Target, a DUF6957 family protein from the Pseudomonas syringae group: MKNAEAIAYVRQHCPQAPFCLVRDWVWVDLDVSDVQRADLQEARCQPVILYAHTVIHDSTNQWRCGDFVRTSPLHVFQDGFLFKTCRTVYVLLGGGMRKVSAPDVLERVL

Starting antibody Fv, with heavy and light chains each numbered sequentially: VH: QVQLVESGGGVVQPGRSLRLSCAASGFTFIDYHMHWVRQAPGKGLEWVAVILAYFSLIYSVDSVKGRFTISRDNSKNTLFLQMNSLRAEDTAVYYCAKSDPPRTGRWFMDVWGQGTTVTVSS VL: QSVLTQPPSVSAAPGQKVTISCSGSSSNFERASFSWYQQLPGTAPKLLIYDNGRRASGIPDRFSGSKSGTSTTLGITGLQTGDEADYYCGTKDRSIGQFVFGGGTKLTVL

A model of the two together, with the target as the first chain:
């Protein structure tokens, strides 16, 4: 999917939501405690975050092309490429990776 | 309009306790890391503690570990600092600050309150 | 005795340029993302610069930031009397999981 097509798609399907197109992304399944899991469930989030080495386009202009970004926890993943958090839709372009990590480890290394 | 309003400061004797509050408005509080920063009279800024938006992770400066507890109530958009075993060197203006969203992970503090004053004296 | 070292004071005339340095004491600041804060007399601090050089919203472009190795520099051009303030650098120290401020620099505008 080309960048312009992705922008049009997200504007049509997620109107008024902030969105961020990313490449070279990493899906992280979080190794959380029972307390952390309960807190996420109360917030209607899953124990998953994403980070990406390359921002392509940010609808809020807080990020420049080529910037690194990490997300808040996943709310819902839709259509095979829409990583939706409570505030922002991350549009996953191209291929990525998947790994497991603890939240405090991520905070130290990212 | 993002706003942070601290309260709960006062004059107390050494060894006593105080609880500071920070009322937040104008942003989705649950999504943001929140900090306490203090400034002793005539001195520079000293970071005190952060509570992360997620996972109940807390970090604090060594001088307050075991004495101060940062917490948050997301249903009331309120940040707290419970200060026990207060010492004269804890005398400062205490600021509440909103960090960047987790999108950056860099802990820069983009909105600050006006501060509440804590004086610990005999 | 901050791990981030700033000069205690700098001065310059209106219209001039000034730079304020902030030197990290450890190699763990090589990956640091520095921010700069202005504190006008009697007020709360305000964010000027984040991510080593990005201006916060509403900050005029005469304020700039840069990074070299473990050090960062705040630049202010076209000095105005209203720029007289204390300036602090700060960053997350990932080695200890704490945020640290520099000792502060008092800017005097003649």
């Amino acid at each position: 999917m080309k960048n312009a097509e992705a922008i049009a798609y997200v504007r049509q399907h997620c109107p008024q939501a902030p969105f961020c197109l990313v490449r070279d992304w990493v899906w992280v399944d979080l190794d959380v405690s029972d307390v952390q899991r309960a807190d996420l469930q109360e917030a209607r989030c899953q124990p998953v975050i994403l980070y990406a080495h390359t921002v392509i386009h940010d609808s809020t202009n807080q990020w420049r092309c080529g910037d690194f970004v990490r997300t808040s926890p996943l709310h819902v993943f839709q259509d095979g490429f829409l990583f939706k958090t409570c505030r922002t839709v991350y549009v996953l372009l191209g291929g990525g990776m998947r790994k497991v990590s603890a939240p405090d480890v991520l905070e130290r290394v990212l | 309009q993002v706003q942070l309003v601290e309260s709960g400061g006062g004059v107390v004797q050494p060894g006593r306790s105080l609880r500071l509050s920070c009322a937040a408005s104008g942003f989705t509080f649950i999504d943001y890391h929140m900090h306490w920063v203090r400034q002793a009279p005539g001195k520079g800024l000293e970071w005190v503690a952060v509570i992360l938006a997620y996972f109940s992770l807390i970090y604090s400066v060594d001088s307050v570990k075991g004495r101060f507890t940062i917490s948050r109530d997301n249903s009331k958009n309120t940040l707290f600092l419970q200060m026990n075993s207060l010492r004269a060197e804890d005398t400062a203006v205490y600021y509440c600050a909103k960090s960047d969203p987790p999108r950056t992970g860099r802990w820069f503090m983009d909105v600050w309150g006006q501060g509440t004053t804590v004086t610990v004296s005999s | 005795q901050s791990v981030l070292t700033q000069p205690p004071s700098v001065s310059a005339a209106p219209g001039q340029k000034v730079t304020i340095s902030c030197s990290g004491s450890s190699s763990n600041f090589e990956r640091a993302s520095f921010s700069w804060y202005q504190q006008l007399p009697g007020t709360a601090p305000k964010l000027l610069i984040y991510d080593n050089g990005r201006r916060a919203s509403g900050i005029p472009d005469r304020f700039s930031g840069s990074k070299s190795g473990t050090s960062t520099t705040l630049g202010i051009t076209g000095l105005q009397t209203g720029d007289e303030a204390d300036y602090y650098c700060g960053t997350k120290d990932r080695s200890i999981g704490q945020f640290v401020f520099g000792g502060g620099t008092k800017l005097t505008v003649l």

All structures and outcomes here are computed predictions, and none has been tested experimentally.

## Trial 1

Heavy Gly105→Leu + light Arg54→Leu alters a CDR-H3 glycine that grazes target Arg70 and Glu107, and a CDR-L2 arginine that lies against target Arg64 and forms a salt bridge with Asp67. Predicted binding after these changes is reduced, so the start remains the working design. Heavy Leu105 meets target Phe68, Arg70 and Leu110, while light Leu54 makes no lasting contact. Losing either the salt bridge or glycine's flexibility could be responsible.

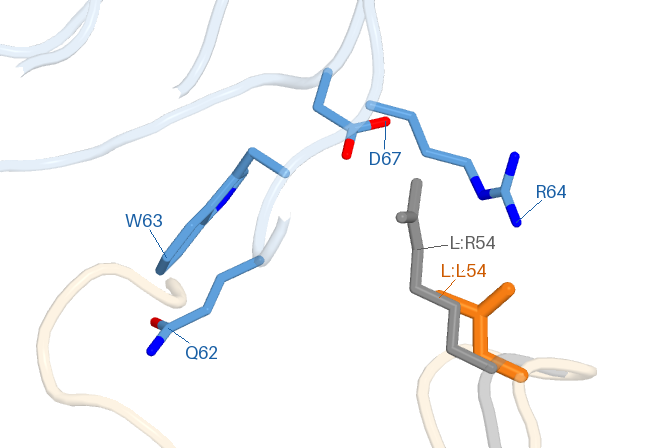
Light Arg54→Leu near target Arg64 and Asp67, with the old side chain gray, the new one orange and target residues blue. Here and below, any dashes link polar atoms that lie close in one sampled model; the text follows the consensus of the predictions, so the two can differ.

## Trial 2

Heavy Phe55→Asn + heavy Arg103→Tyr replaces a CDR-H2 ring nestled among target Leu30, Gln36, Leu40, Pro73 and Pro103, and a CDR-H3 arginine that rests on target Trp63 and shares a backbone hydrogen bond with Arg70. Modelling suggests far poorer binding. The variant cannot be placed reliably, but asparagine seems ill suited to that largely hydrophobic patch.

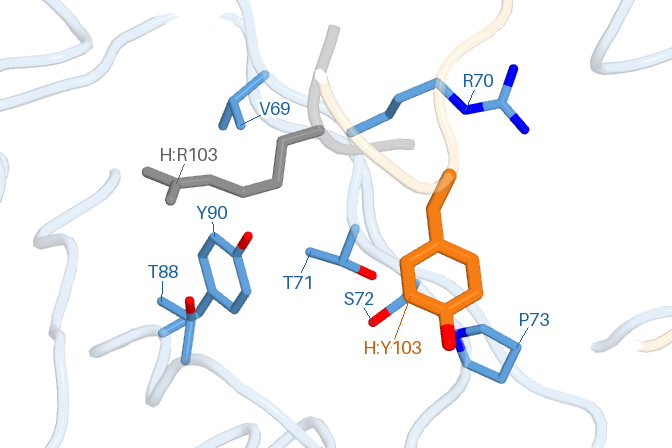
Heavy Arg103→Tyr, overlaid on the earlier pose, near target Val69, Arg70 and Ser72.

## Trial 3

Heavy Arg103→Phe alone replaces the arginine beside target Trp63. Computed affinity falls below that of the working design. No dependable pose emerges, though the loss may reflect a preference for a flexible, positive side chain beside the target's tryptophan ring.

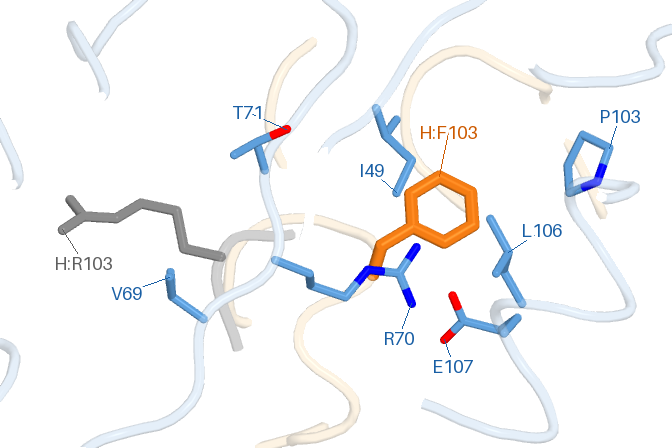
Heavy Arg103→Phe, overlaid on the earlier pose, near target Val69, Arg70 and Glu107.

## Trial 4

Heavy Asp31→Pro + heavy Leu57→Pro changes a CDR-H1 contact with target Arg87 and a CDR-H2 contact with target Pro103 and Asp104. Binding is predicted to drop sharply. The new contacts are uncertain. Proline restricts the backbone and lacks an amide hydrogen, so either loop may be distorted.

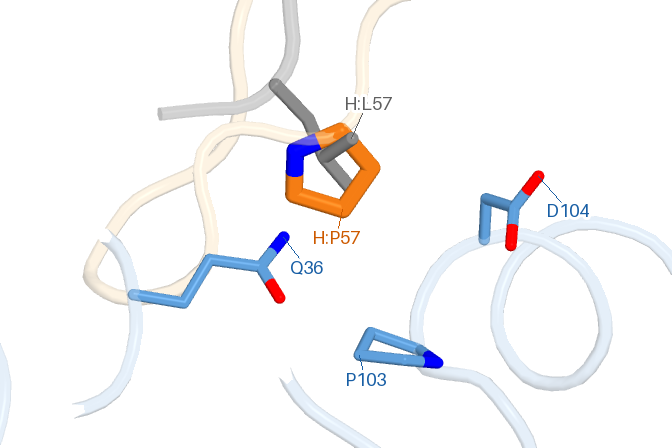
Heavy Leu57→Pro near target Gln36, Pro103 and Asp104.

## Trial 5

Heavy Phe55→Gln + heavy Arg103→His replaces the ring against target Leu30 and Leu40 and the arginine against target Trp63. The calculation points to much weaker binding. The binding geometry is unresolved, but the pair plausibly sacrifices both hydrophobic burial and a useful positive charge.

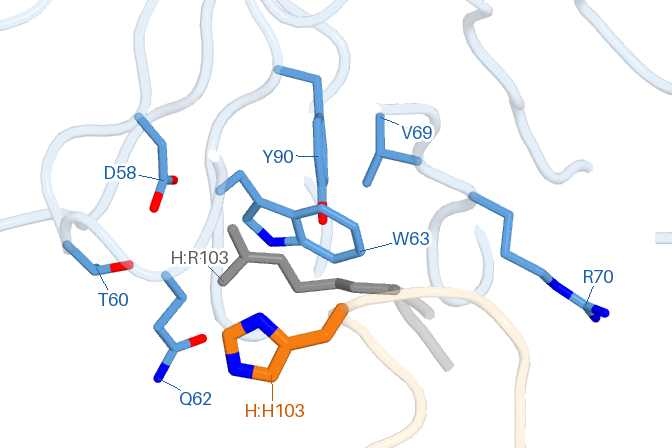
Heavy Arg103→His, overlaid on the earlier pose, near target Gln62, Trp63 and Arg70.

## Trial 6

Heavy Phe55→Arg changes only the ring lying among the target's leucines and prolines. Expected affinity is greatly diminished relative to the working design. Although no trustworthy pose results, this change suffices for a large loss, probably because a charge is costly to bury in a nonpolar patch.

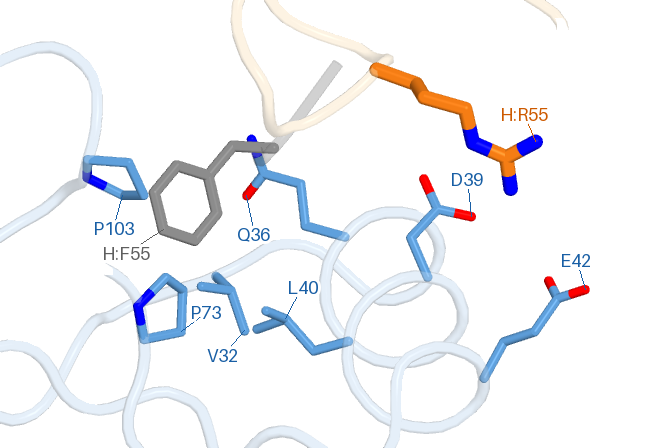
Heavy Phe55→Arg, overlaid on the earlier pose, near target Leu40, Pro73 and Pro103.

## Trial 7

Heavy Tyr54→Phe removes the hydroxyl from a CDR-H2 ring touching target Ser72 and Pro73. Modelled binding is essentially unchanged, and tyrosine stays. Phenylalanine contacts target Ala43, Cys45 and Pro73, suggesting that the hydroxyl contributes little.

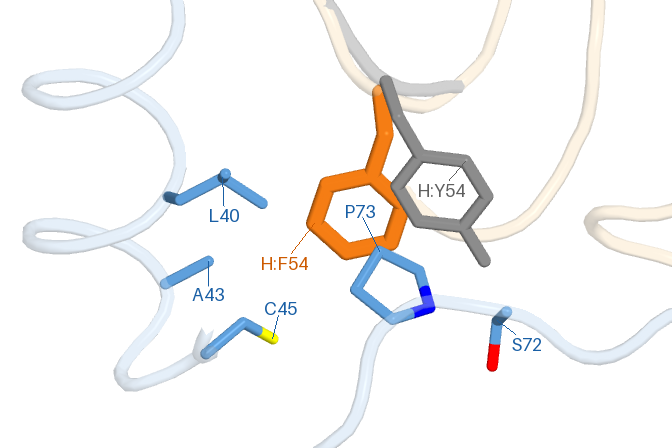
Heavy Tyr54→Phe near target Ala43, Cys45 and Pro73.

## Trial 8

Heavy Tyr54→His + heavy Arg103→Trp alters the residues resting on target Pro73 and Trp63, respectively. Modelling indicates far poorer binding. Without a reliable pose, it is unclear how much comes from the smaller, more polar histidine and how much from losing arginine.

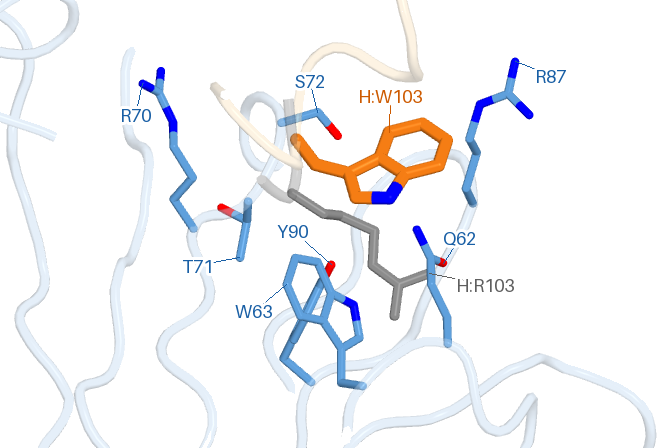
Heavy Arg103→Trp near target Trp63, Arg70 and Arg87.

## Trial 9

Heavy Thr104→Gly removes a CDR-H3 side chain that only brushes target Trp63 and Arg70. Predicted affinity improves, and this variant becomes the working design. Glycine merely skims target Arg70 and Leu110, so contacts do not explain the gain. It may let the loop adopt a more favorable backbone shape.

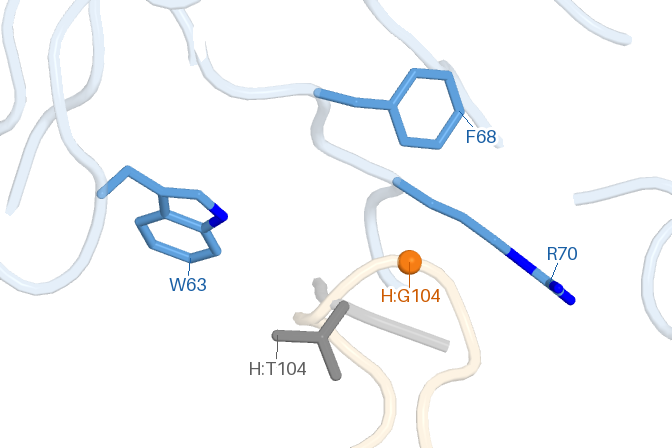
Heavy Thr104→Gly near target Trp63, Phe68 and Arg70.

## Trial 10

Light Arg94→Tyr replaces a CDR-L3 residue hydrogen-bonded to the backbone of target Leu110. Computed binding stays about level, and the change is not kept. Tyrosine preserves that bond and lies against target Arg108 and Leu110, so a positive charge appears unnecessary here.

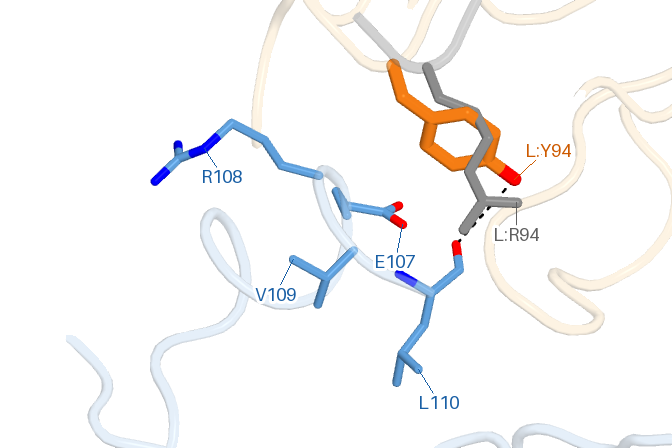
Light Arg94→Tyr near target Arg108 and Leu110.

## Trial 11

Light Gly53→Asp + light Gly97→Val adds side chains at CDR-L2 and CDR-L3 positions lacking consistent target contact. The prediction suggests better binding, and both changes join the working design. Light Asp53 forms a salt bridge with target Arg64, and light Val97 rests against target Glu107 and Arg108, although heavy Trp107 loses its hydrogen bond to target Glu107. Charge pairing, added packing or both may account for the gain.

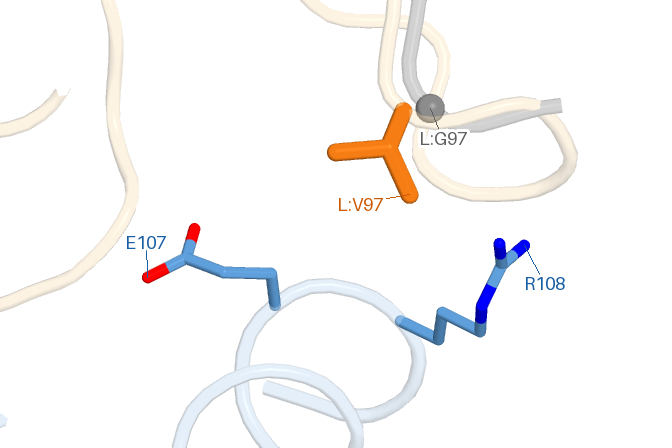
Light Gly97→Val near target Glu107 and Arg108.

## Trial 12

The changes are heavy Arg103→Trp + light Val97→Glu. The arginine now forms a salt bridge with target Asp58, hydrogen-bonds to Gln62 and Arg70, and touches Trp63 and Val69; the valine touches target Glu107 and Arg108. Modelled affinity is diminished versus the working design. Tryptophan instead lies along target Arg70, Thr71 and Ser72, while glutamate sits near target Glu107. Lost polar bonds and like-charge repulsion are both plausible causes.

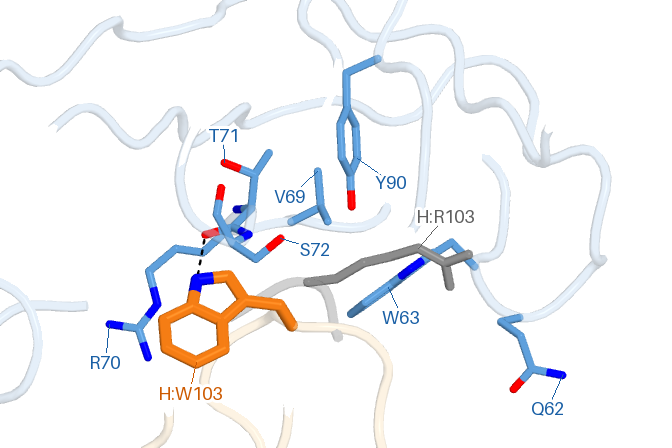
Heavy Arg103→Trp near target Trp63, Arg70, Thr71 and Ser72.

## Trial 13

Heavy Leu52→Thr + light Arg94→Tyr changes a CDR-H2 leucine against target Glu107 and the arginine contacting target Arg108 and Leu110. Binding is predicted to improve, and both changes are carried forward. Threonine scarcely reaches target Glu107, and tyrosine touches target Leu110 without the backbone hydrogen bond. Heavy Tyr54 and Phe55 gain contacts with target Leu40 and Val32, respectively. The smaller threonine may let CDR-H2 settle closer, but neither change is tested alone in this background.

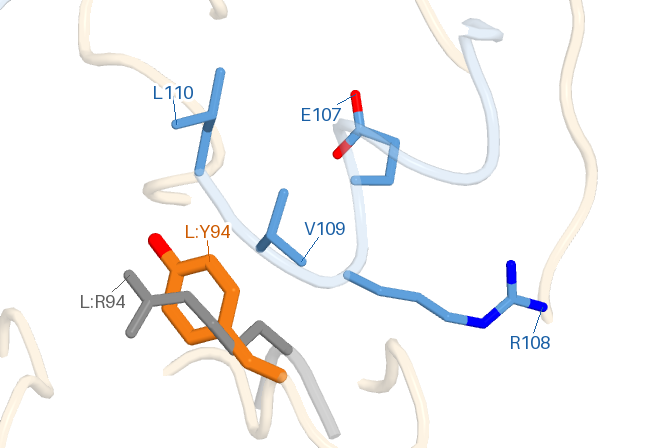
Light Arg94→Tyr near target Arg108, Val109 and Leu110.

## Trial 14

Heavy Tyr54→Phe is tried with the tyrosine now touching target Leu40, Ala43 and Pro73. Modelling suggests unchanged binding, and tyrosine is retained. Phenylalanine meets target Leu40, Ser72 and Pro73, again implying that the ring matters more than its hydroxyl.

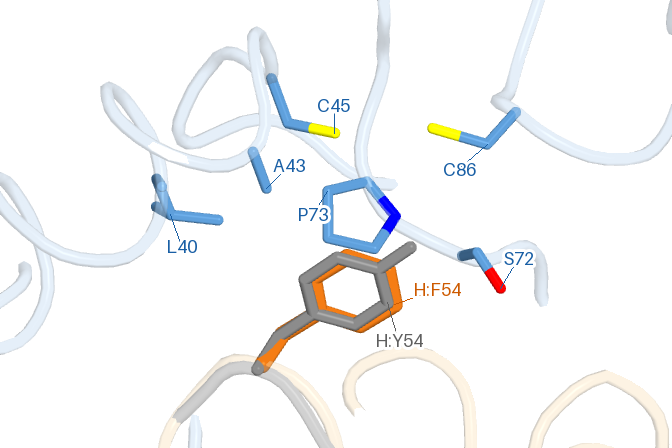
Heavy Tyr54→Phe near target Leu40, Ser72 and Pro73.

## Trial 15

Light Asp51→Trp enlarges a CDR-L2 residue in marginal contact with target Arg64. Expected affinity roughly matches that of the working design, which stands. Tryptophan reaches target Trp63, but heavy Arg103 and light Arg54 lose hydrogen bonds to the target backbone at Gln62 and Asn61, respectively. These effects may cancel.

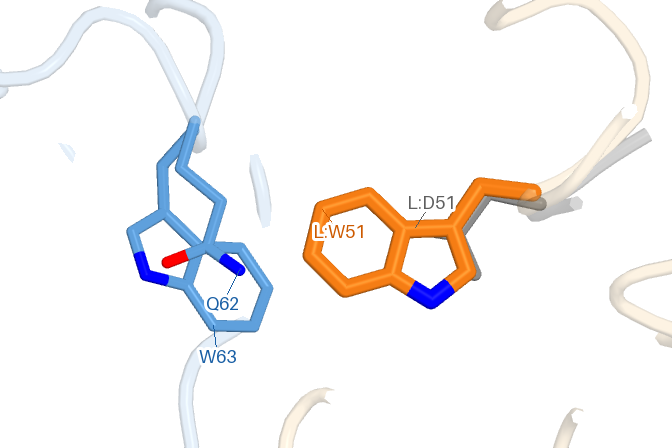
Light Asp51→Trp near target Gln62 and Trp63.

## Trial 16

Heavy Leu57→Val + heavy Arg103→Lys shortens the leucine on target Pro103 and Asp104 and the arginine on target Gln62 and Trp63. Predicted binding is about the same, and neither change is adopted. Valine keeps both contacts, while lysine keeps target Trp63 but loses Gln62. Preserving hydrophobicity at one site and positive charge at the other probably explains the tolerance.

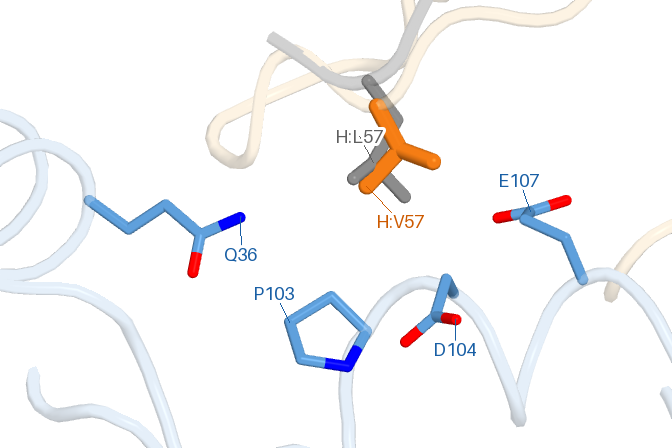
Heavy Leu57→Val near target Pro103 and Asp104.

## Trial 17

Heavy Pro102→Gly + light Ala56→Pro replaces a CDR-H3 proline against target Arg87 and a CDR-L2 alanine with no persistent target contact. The calculation indicates similar binding, so the working design is unaltered. Glycine only grazes target Trp63, Val69, Arg70 and Arg87, and light Pro56 remains unengaged. The packing of heavy Pro102 therefore seems dispensable.

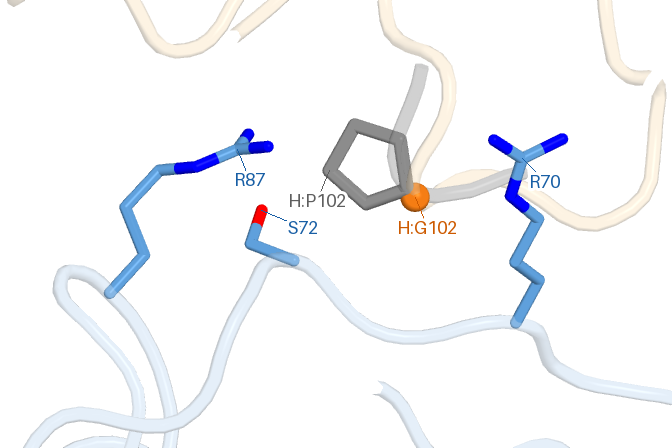
Heavy Pro102→Gly near target Arg70, Ser72 and Arg87.

## Final design and target preferences

The best design in the series comes from trial 13 and is predicted to bind far better than the start. It carries heavy Leu52→Thr + heavy Thr104→Gly + light Gly53→Asp + light Arg94→Tyr + light Gly97→Val.

Final sequence: VH: QVQLVESGGGVVQPGRSLRLSCAASGFTFIDYHMHWVRQAPGKGLEWVAVITAYFSLIYSVDSVKGRFTISRDNSKNTLFLQMNSLRAEDTAVYYCAKSDPPRGGRWFMDVWGQGTTVTVSS VL: QSVLTQPPSVSAAPGQKVTISCSGSSSNFERASFSWYQQLPGTAPKLLIYDNDRRASGIPDRFSGSKSGTSTTLGITGLQTGDEADYYCGTKDYSIVQFVFGGGTKLTVL

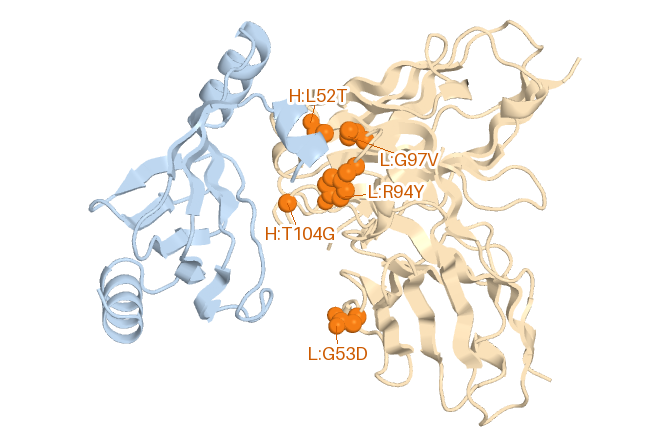
The final complex, with the target pale blue, the binder pale orange and side chains differing from the start as orange spheres.

The predictions favor a hydrophobic CDR-H2. Heavy Phe55 sits among target Leu30, Val32, Leu40, Pro73 and Pro103, flanked by tyrosine or phenylalanine at heavy 54 and leucine or valine at heavy 57. In CDR-H3, they favor arginine or lysine at heavy 103, against target Trp63, followed by glycine at heavy 104.

Complementary charges complete the modelled interface: heavy Asp31 and Asp100 pair with target Arg87, light Asp53 with target Arg64, and light Lys92 with target Glu107. Light Val97 and Tyr94 cover the target's C-terminal residues. Light Asp53 with light Val97, and heavy Thr52 with light Tyr94, are supported as improvements only in those pairs.

The clearest changes to avoid are arginine at heavy 55 and phenylalanine at heavy 103, each of which lowers predicted binding alone. Judged only in combinations, the predictions also disfavor polar amides at heavy 55, other aromatic residues at heavy 103, histidine at heavy 54, prolines at heavy 31 and 57, leucines at heavy 105 and light 54, and glutamate at light 97, next to target Glu107.